Residue replacements in a minibinder against a polyketide cyclase

The target is a polyketide cyclase from Pseudomonadota.

Target sequence: MRQPFSPHLLLALALSAASTLSLPAQAQNLSTEQARAAIAPFYDALNAAPGKDPVALVLQATHPEWVSCSSHDDCKPRDKVAPAIAGFHKAIPNLMWDIKELLVSGNRVIVRGEASGTPVGAFMGVAHSSKSFRIMSIDIHTVENGKLTRSYHVEDWMNAARQLAEK

Starting binder sequence: SEAEELVDEIVEEFGVDELIEMIMSPANEIESDSIEVSVEFEGEEYVFEFESEEEQKAFAEVVRERAANSMF

Modelled complex:
């Protein structure tokens, strides 16, 4: 009155379990299209527009542990950077950040950009005028799973101050 | 220099974020033709008086440099 269990049924269950395991994602080699897609919402956050929510766009572009480093030793977490971008939009309501060159190396994306705008008041401590600035930037992003985990960046802000101060 | 010492005091008292606020605020003209600079920290107005326009410009340059190195 006891029926033995079928060995082939147990084997089928074991094979199913083995096929569902996945390894953690490794750093991937990005195509240009993958790199552009990964960084696009971050540059959308930098570009000013009426009614835009740069905080939401930064959250879309980045991992929660994302840091933005303005130098080797000065890295800011996501929660500090997103409000700072909103501050830039308030000071420079026509701020534009244009991608001039995009290079890909493994999971790194290098962007040579151009930031431009016309401040509505004093900016860089320079008295308000009708002048605009146009400066170069360089960003190096690390991308994992389609989102930013780390960004190193430099901008020619001292040249922006000089341009705004020129007569 | 006196400019660097003054900026060091501002950073020690208020932090580097106050330098960033100084250059981001549309109300703060820290480089001008005047030997006086008026800035606002946390709702308080501070006036800095320099011996010359040259010293005032040196202060403005140190503020810009330190703030720019910490922006974003």
């Amino acid at each position: 009155m006891r029926q033995p269990f079928s060995p082939h049924l147990l084997l089928a269950l074991a094979l199913s379990a083995a096929s569902t395991l996945s390894l953690p994602a490794q750093a991937q080699n990005l195509s240009t299209e993958q790199a552009r897609a990964a960084i696009a919402p971050f540059y959308d956050a930098l570009n000013a527009a009426p009614g835009k929510d740069p905080v939401a766009l930064v959250l879309q572009a980045t991992h929660p542990e994302w840091v933005s480093c303005s130098s080797h030793d000065d890295c800011k977490p996501r929660d500090k950077v997103a409000p700072a971008i909103a501050g830039f939009h308030k000071a420079i309501p026509n701020l534009m950040w244009d991608i001039k060159e995009l290079l890909v190396s493994g999971n790194r994306v290098i962007v040579r950009g151009e930031a431009s705008g016309t401040p509505v008041g004093a900016f860089m401590g320079v008295a308000h005028s009708s002048k605009s600035f146009r400066i170069m930037s360089i960003d190096i992003h690390t991308v994992e799973n389609g989102k930013l985990t780390r960004s190193y960046h430099v901008e020619d802000w001292m040249n922006a101050a000089r341009q705004l101060a020129e007569k | 220099s006196e400019a660097e010492e003054l900026v060091d005091e501002i950073v020690e008292e208020f932090g580097v974020d106050e330098l960033i606020e100084m250059i981001m605020s549309p109300a703060n003209e820290i480089e001008s033709d005047s030997i006086e600079v008026s800035v606002e920290f946390e709702g308080e107005e501070y006036v800095f008086e320099f011996e010359s326009e040259e010293e005032q410009k040196a202060f403005a340059e140190v503020v810009r440099e330190r703030a720019a190195n910490s922006m974003f």

Every structure and outcome here comes from computational prediction of the complex, not from measurement.

1. What happens with leucine in place of the binder's Glu61, which lies against target Met158, and glutamate in place of its Met71, which touches target Phe88 and Trp157? Predicted binding is greatly reduced, and the starting design remains the incumbent. The mutant cannot be placed reliably on the target. A charge beside aromatic rings is probably costly, though either replacement could be responsible.

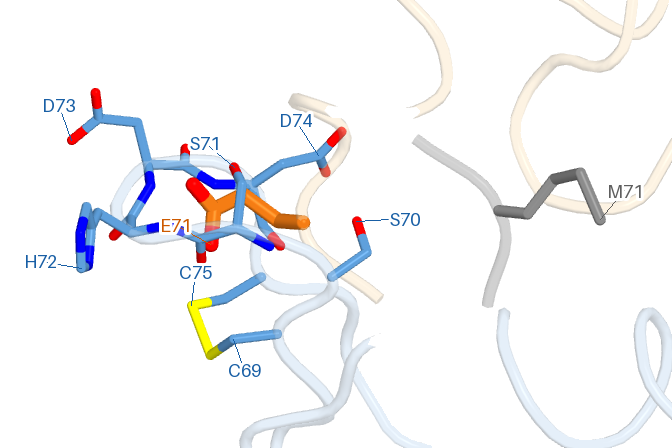
Glutamate (orange) in place of binder Met71 (gray), with target residues Cys69 to Cys75 (blue). These views use one predicted model apiece and draw its polar contacts as dashes; a bond that most other predictions lack is treated as absent in the text.

2. How does the binder fare with aspartate in place of Asn28, which grazes target Ala122 and Gly125, and isoleucine in place of Glu29, which rests on target Ala127? It suffers a large predicted loss. No dependable complex emerges, so it is only a guess that aspartate's charge suits this uncharged target loop poorly.

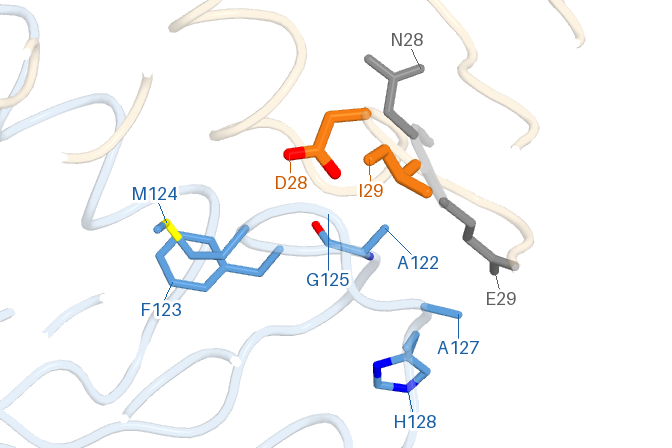
Aspartate and isoleucine in place of binder Asn28 and Glu29, with target Ala122, Gly125 and Ala127.

3. Binder Glu29 touches target Ala127, while binder Phe72 lies against target Ile85 and Phe88 and hydrogen-bonds through its backbone to target Ser68. What comes of valine in place of Glu29 and leucine in place of Phe72? This mutant is a poorer predicted binder. Its placement is uncertain, leaving no contacts to explain the loss or assign it to either replacement.

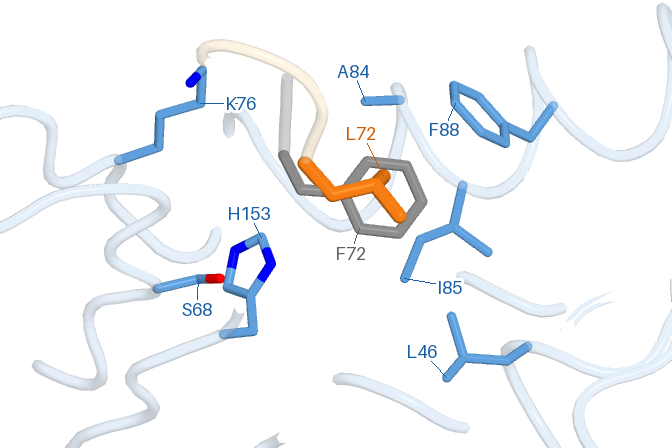
Leucine in place of binder Phe72, with target Ser68, Ile85 and Phe88.

4. What about tyrosine in place of Met71 and glutamine in place of Phe72, residues that together cover target Ile85, Phe88 and Trp157? The predicted loss is large, and no reliable bound arrangement is found. Both replacements bring polar groups to a hydrophobic patch, where they may shed water without finding hydrogen-bond partners.

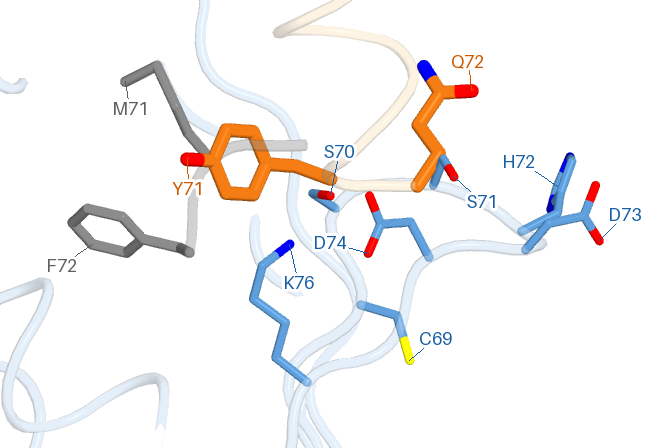
Tyrosine and glutamine in place of binder Met71 and Phe72, with target Cys69 to Asp74 and Lys76.

5. Binder Arg64 hydrogen-bonds to the backbone of target Met124 and leans on target Met124 and Met158, while the backbone of binder Asn69 bonds to target Ser70. What do tyrosine in place of Arg64 and histidine in place of Asn69 do? They reduce predicted binding. The modelled complex is unreliable, but a rigid ring may be unable to copy arginine's reach to the target backbone.

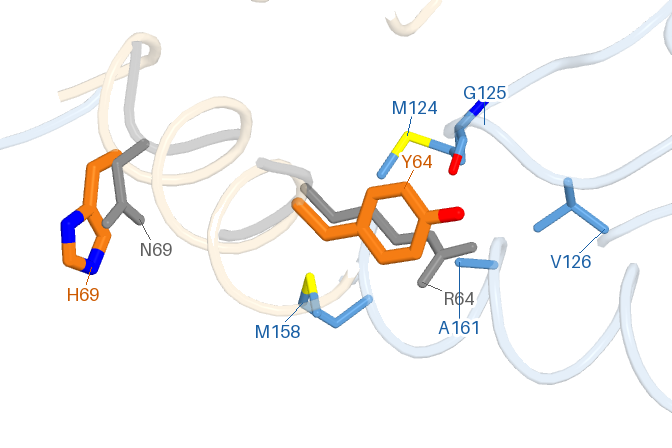
Tyrosine and histidine in place of binder Arg64 and Asn69, with target Met124, Met158 and Ala161.

6. What follows from glycine in place of Glu42, a loop residue with no lasting target contact, and leucine in place of Phe72, which meets target Ser68, Ile85 and Phe88? The mutant is a far better predicted binder and becomes the incumbent. Leu72 keeps those contacts, adding packing against target Ala84 and a backbone hydrogen bond to target His153. Leucine may fit this patch more closely, but it also featured in the poorer third mutant, so an indirect effect of Gly42 may matter too.

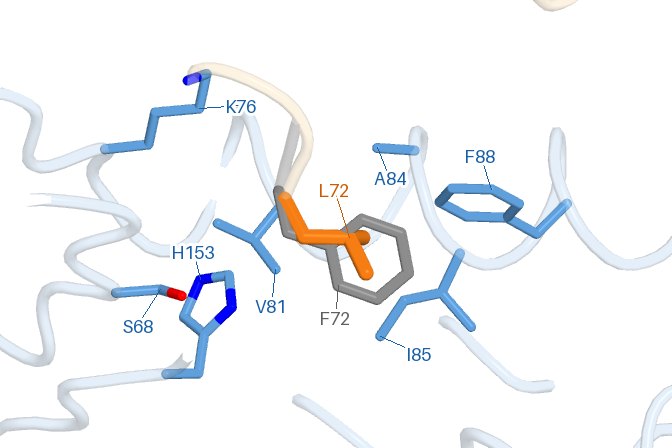
Leucine in place of binder Phe72, with target Ser68, Ala84, Ile85, Phe88 and His153.

7. Binder Arg64 now touches target Ala161 as well as Met124 and Met158, and binder Ala68 sits against target Trp157. How do leucine in place of Arg64 and serine in place of Ala68 compare? Predicted binding falls sharply, with no trustworthy complex to inspect. Leucine's side chain cannot donate a hydrogen bond and serine adds polarity to a nonpolar contact, so either might contribute.

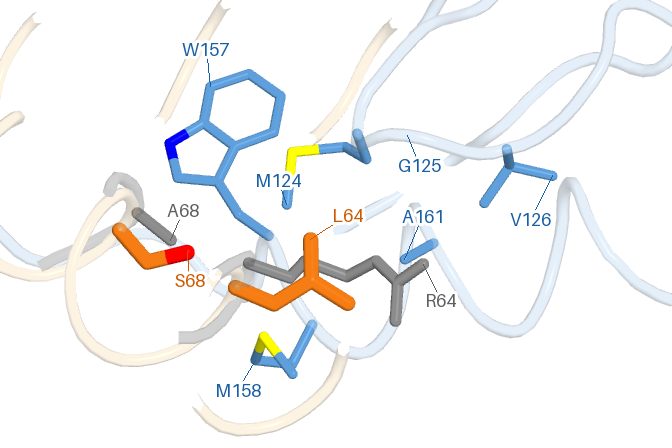
Leucine and serine in place of binder Arg64 and Ala68, with target Met124, Trp157 and Met158.

8. What is the effect of phenylalanine in place of Met24, which nestles against target Phe88 and Phe123, and proline in place of Glu31, whose backbone bonds to that of target Gly125? The result is a large predicted loss. Phe24 still meets both rings, but Pro31 has no stable contact. Despite new contacts from binder Arg64, Ala68 and Met71, binder Ile23 loses its bond to target Met124, and binder Pro26 leaves target Gly121 and Ala122. The bulkier ring or proline's constrained backbone may shift the binder along the target loop.

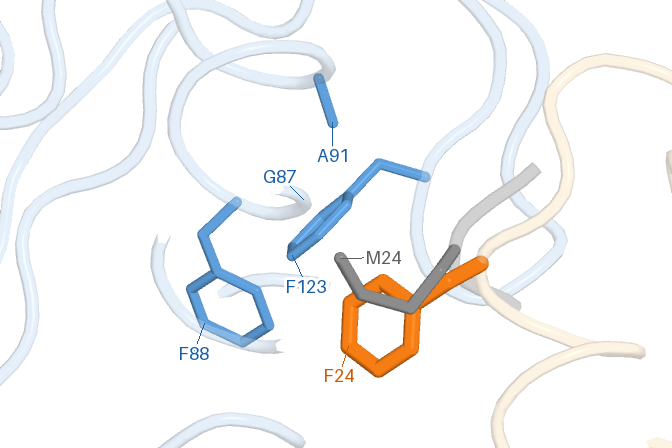
Phenylalanine in place of binder Met24, with target Phe88, Ala91 and Phe123.

9. Binder Glu61 and Arg64 both touch target Met158, and the arginine also meets target Ala161 and bonds to target Met124. What does leucine in place of each yield? A much poorer predicted binder results, with no settled position on the target. Extra hydrophobic surface apparently does not make up for the polar groups removed.

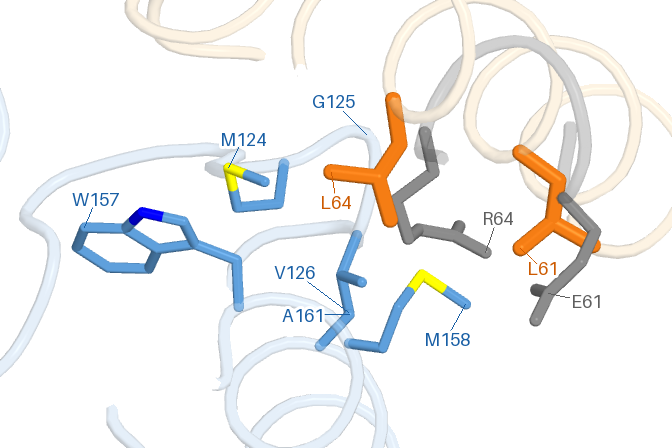
Leucines in place of binder Glu61 and Arg64, with target Met124, Met158 and Ala161.

10. Binder Pro26 rests on target Gly121 and shares a backbone bond with target Ala122, while binder Glu29 touches target Ala127. What happens with arginine in place of Pro26 and leucine in place of Glu29? Predicted binding is much reduced. Neither new residue holds a contact, binder Ile30 and Glu31 lose their backbone bonds to target Gly125, and binder Ala68 leaves target Trp157. Proline's rigidity may be what keeps this binder loop aligned.

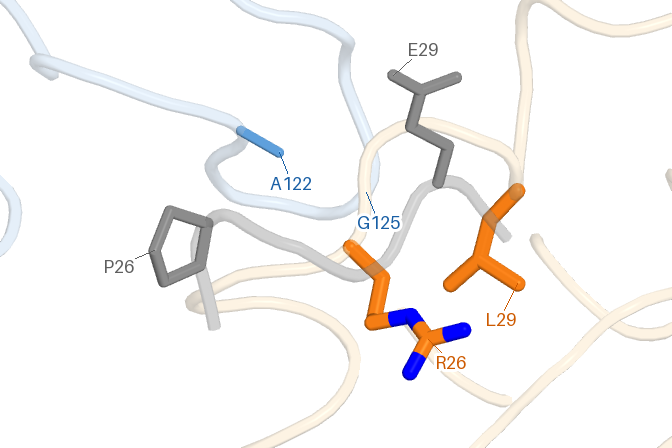
Arginine and leucine in place of binder Pro26 and Glu29, with target Ala122 and Gly125.

11. What about tyrosine in place of Met24, which contacts target Phe88 and Phe123, and valine in place of the binder's Ser70, which hydrogen-bonds to target Asp74 and Lys76? The predicted loss is large, and the bound arrangement is uncertain. Valine lacks serine's hydroxyl, and tyrosine may be too bulky for a site that flexible methionine fits.

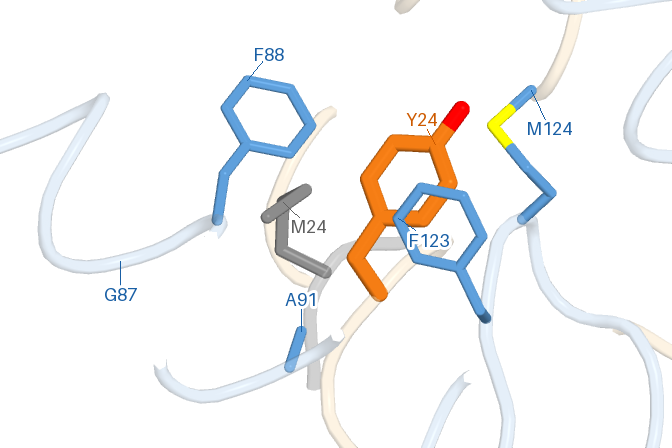
Tyrosine in place of binder Met24, with target Phe88, Phe123 and Met124.

12. Binder Ile23 lies against target Met124 and pairs with its backbone, and binder Pro26 meets target Gly121 and Ala122. How does a mutant with leucine in place of Ile23 and isoleucine in place of Pro26 fare? It is a far poorer predicted binder and cannot be positioned with confidence. Losing proline may again loosen the loop, although the change of branching at position 23 could contribute.

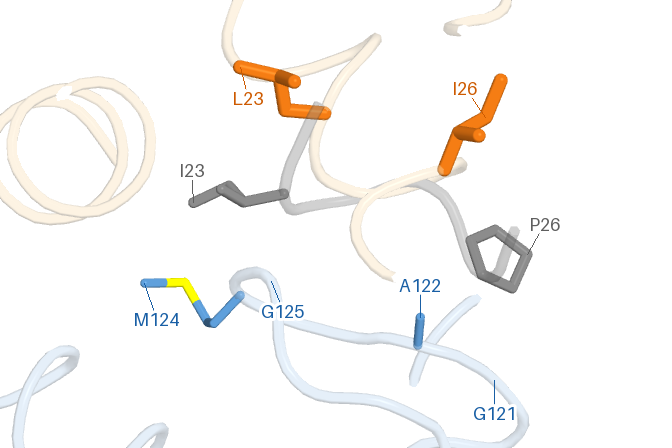
Leucine and isoleucine in place of binder Ile23 and Pro26, with target Gly121, Ala122 and Met124.

13. What comes of valine in place of both Asn28, which brushes target Ala122 and Gly125, and Glu29, which touches target Ala127? Predicted binding is improved, and both valines join the incumbent. They meet the same target residues as before, while binder Pro26 stops touching target Gly121. The contacts do not explain the gain, though small nonpolar side chains may suit this largely nonpolar target loop.

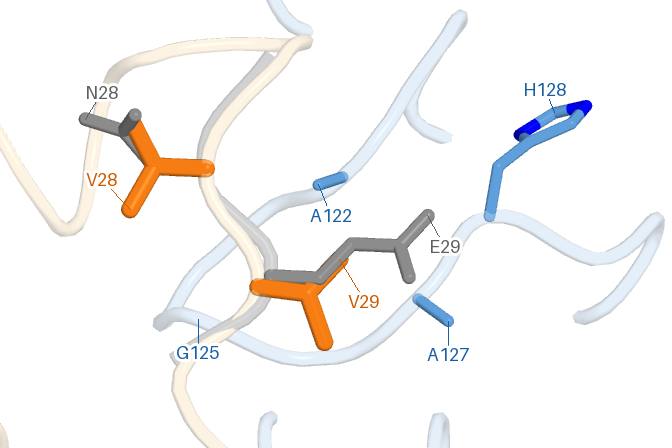
Valines in place of binder Asn28 and Glu29, with target Ala122, Gly125 and Ala127.

14. What results from phenylalanine in place of Met24, beside target Phe88 and Phe123, and asparagine in place of the binder's Ser70, partner to target Asp74 and Lys76? Predicted binding drops steeply, and no credible complex is obtained. Every aromatic tried at position 24 accompanies a large loss, suggesting crowding, but asparagine may also be too long to reproduce serine's bonds.

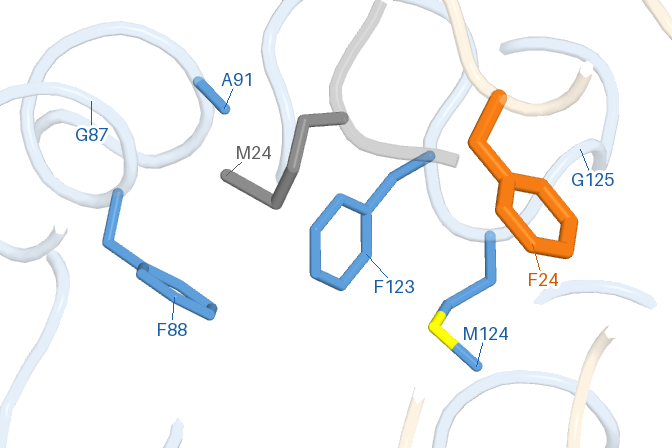
Phenylalanine in place of binder Met24, with target Phe88, Phe123 and Met124.

15. Binder Met22 has no persistent target contact, whereas binder Arg64 lies against target Met124 and Met158 and bonds to the former's backbone. What do isoleucine in place of Met22 and leucine in place of Arg64 bring? They bring a large predicted loss. Ile22 makes no lasting contact either, and Leu64 keeps the packing but lacks the hydrogen bond. That points to the bond as important, although an effect of Ile22 on its own helix cannot be excluded.

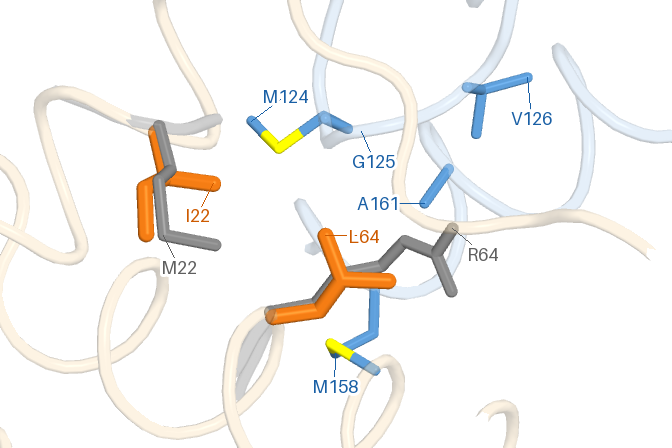
Isoleucine and leucine in place of binder Met22 and Arg64, with target Met124 and Met158.

16. What happens with methionine in place of Val28, which skims target Ala122 and Gly125, and isoleucine in place of Val29, which rests on target Ala127? Predicted binding is reduced. Met28 only grazes target Gly125, and Ile29 stays on target Ala127. Binder Pro26 loses its bond to target Ala122, binder Ala68 moves from target Trp157 to Met158, and binder Arg64 and Met71 gain packing. These mixed changes offer no clear cause.

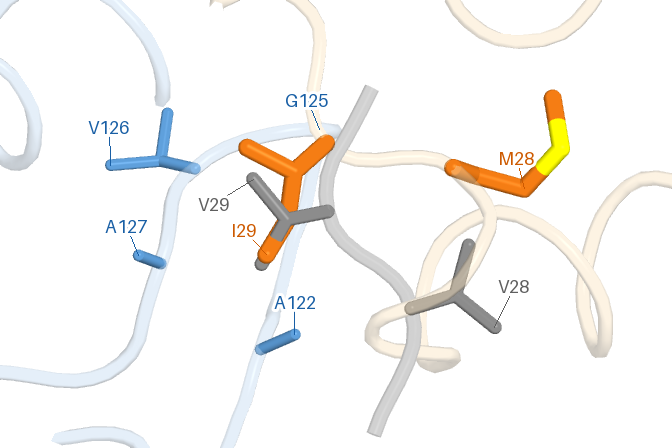
Methionine and isoleucine in place of binder Val28 and Val29, with target Ala122, Gly125 and Ala127.

17. Binder Ile23 touches target Met124 and bonds to its backbone, and binder Glu31 bonds to the backbone of target Gly125. How do valine in place of Ile23 and aspartate in place of Glu31 compare? Predicted binding is essentially unchanged, so the incumbent stays. Those contacts persist, and binder Met71 also reaches target Met124. Shorter side chains are probably tolerated because both hydrogen bonds use only backbone atoms.

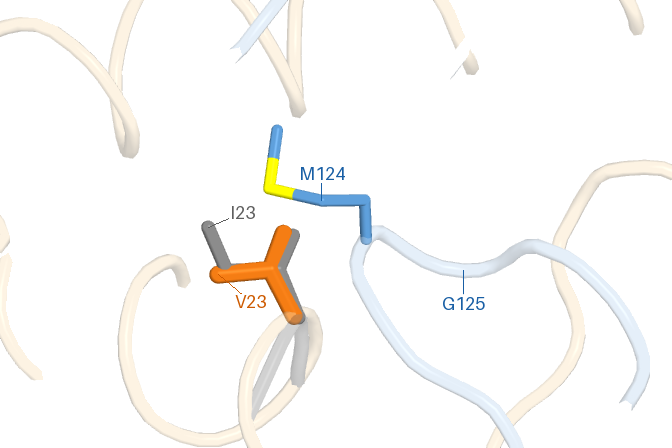
Valine in place of binder Ile23, with target Met124 and Gly125.

18. What follows from phenylalanine in place of Val28, in light contact with target Ala122 and Gly125, and arginine in place of Glu31, backbone partner of target Gly125? There is a predicted gain, making this mutant the incumbent. Phe28 settles onto target Gly125, while Arg31 holds no stable contact. Binder Pro26 loses its bond to target Ala122, and binder Ala68 trades target Trp157 for Met158. A flat ring on glycine's exposed backbone plausibly outweighs the lost bonds, though the charge reversal may also help.

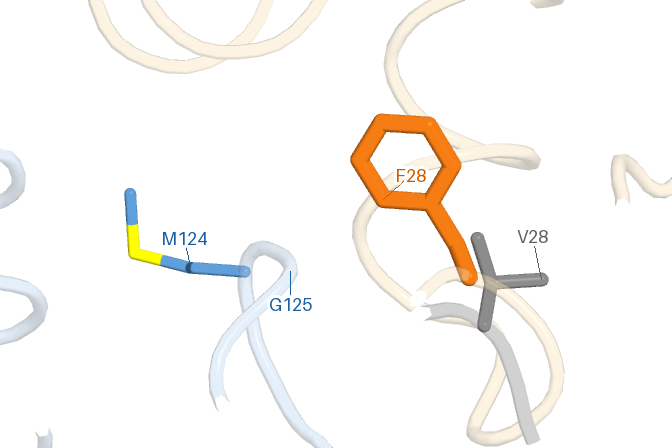
Phenylalanine in place of binder Val28, with target Met124 and Gly125.

19. What about valine in place of Phe28, which covers target Gly125, and leucine in place of Arg64, which touches target Met158 and bonds to target Met124? The mutant is a much poorer predicted binder, with no reliable placement. Removing both the ring and arginine's hydrogen bond is the likely cause, and every mutant carrying Leu64 shows a large predicted loss.

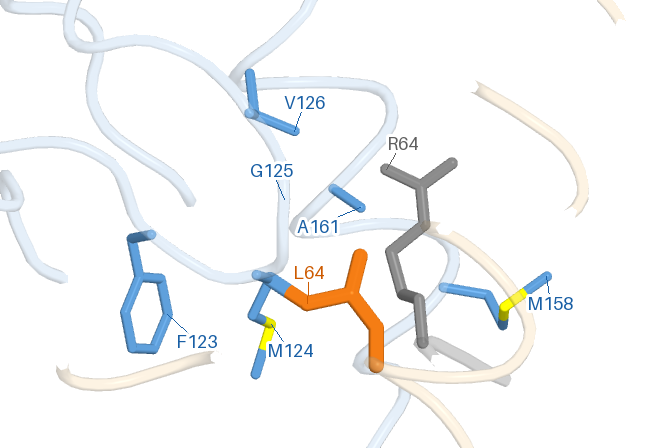
Leucine in place of binder Arg64, with target Met124, Met158 and Ala161.

The best design is the eighteenth mutant, a far better predicted binder than the start, with a confidently modelled interface. It carries phenylalanine in place of Asn28, valine in place of Glu29, arginine in place of Glu31, glycine in place of Glu42 and leucine in place of Phe72.

Final binder sequence: SEAEELVDEIVEEFGVDELIEMIMSPAFVIRSDSIEVSVEFGGEEYVFEFESEEEQKAFAEVVRERAANSML

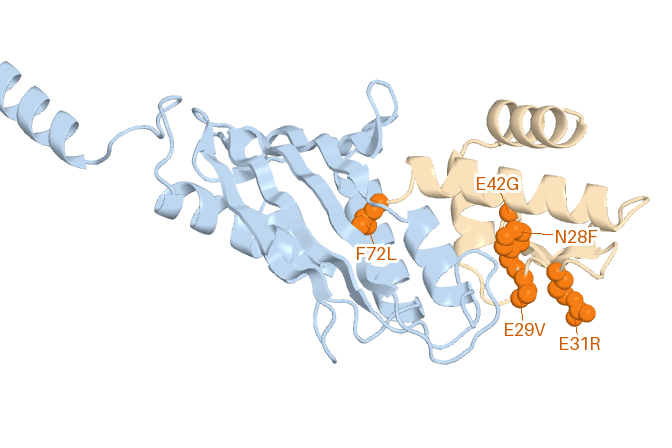
The final complex, with the target pale blue, the binder pale orange and the side chains that differ from the start as orange spheres.

Because replacements come in pairs, the preferences of single positions are inferences. The predictions favor nonpolar side chains around target Phe88, which is shared by binder Met24, Met71 and Leu72. Met24 also reaches target Phe123, Met71 reaches target Trp157, and Leu72 meets target Ile85 and Trp97. Along the target loop, they favor isoleucine or valine at binder position 23 against target Met124, binder Phe28 and Ile30 against target Gly125, and a compact valine at position 29 against target Ala127. Binder positions 23 and 30 supply backbone hydrogen bonds, and Pro26 probably holds the binder loop in shape.

The favored polar anchors are binder Arg64, bonded to the backbone of target Met124, and binder Ser70, whose small polar side chain suits target Asp74 and Lys76. The best design also keeps binder Ala68 against target Met158, the backbone bond from binder Asn69 to target Ser70, and an untested salt bridge from binder Asp17 to target Lys80. In the binder, the predictions argue against aromatics at position 24, charged or more polar residues at 71 and 72, and giving up Pro26, Arg64 or Ser70.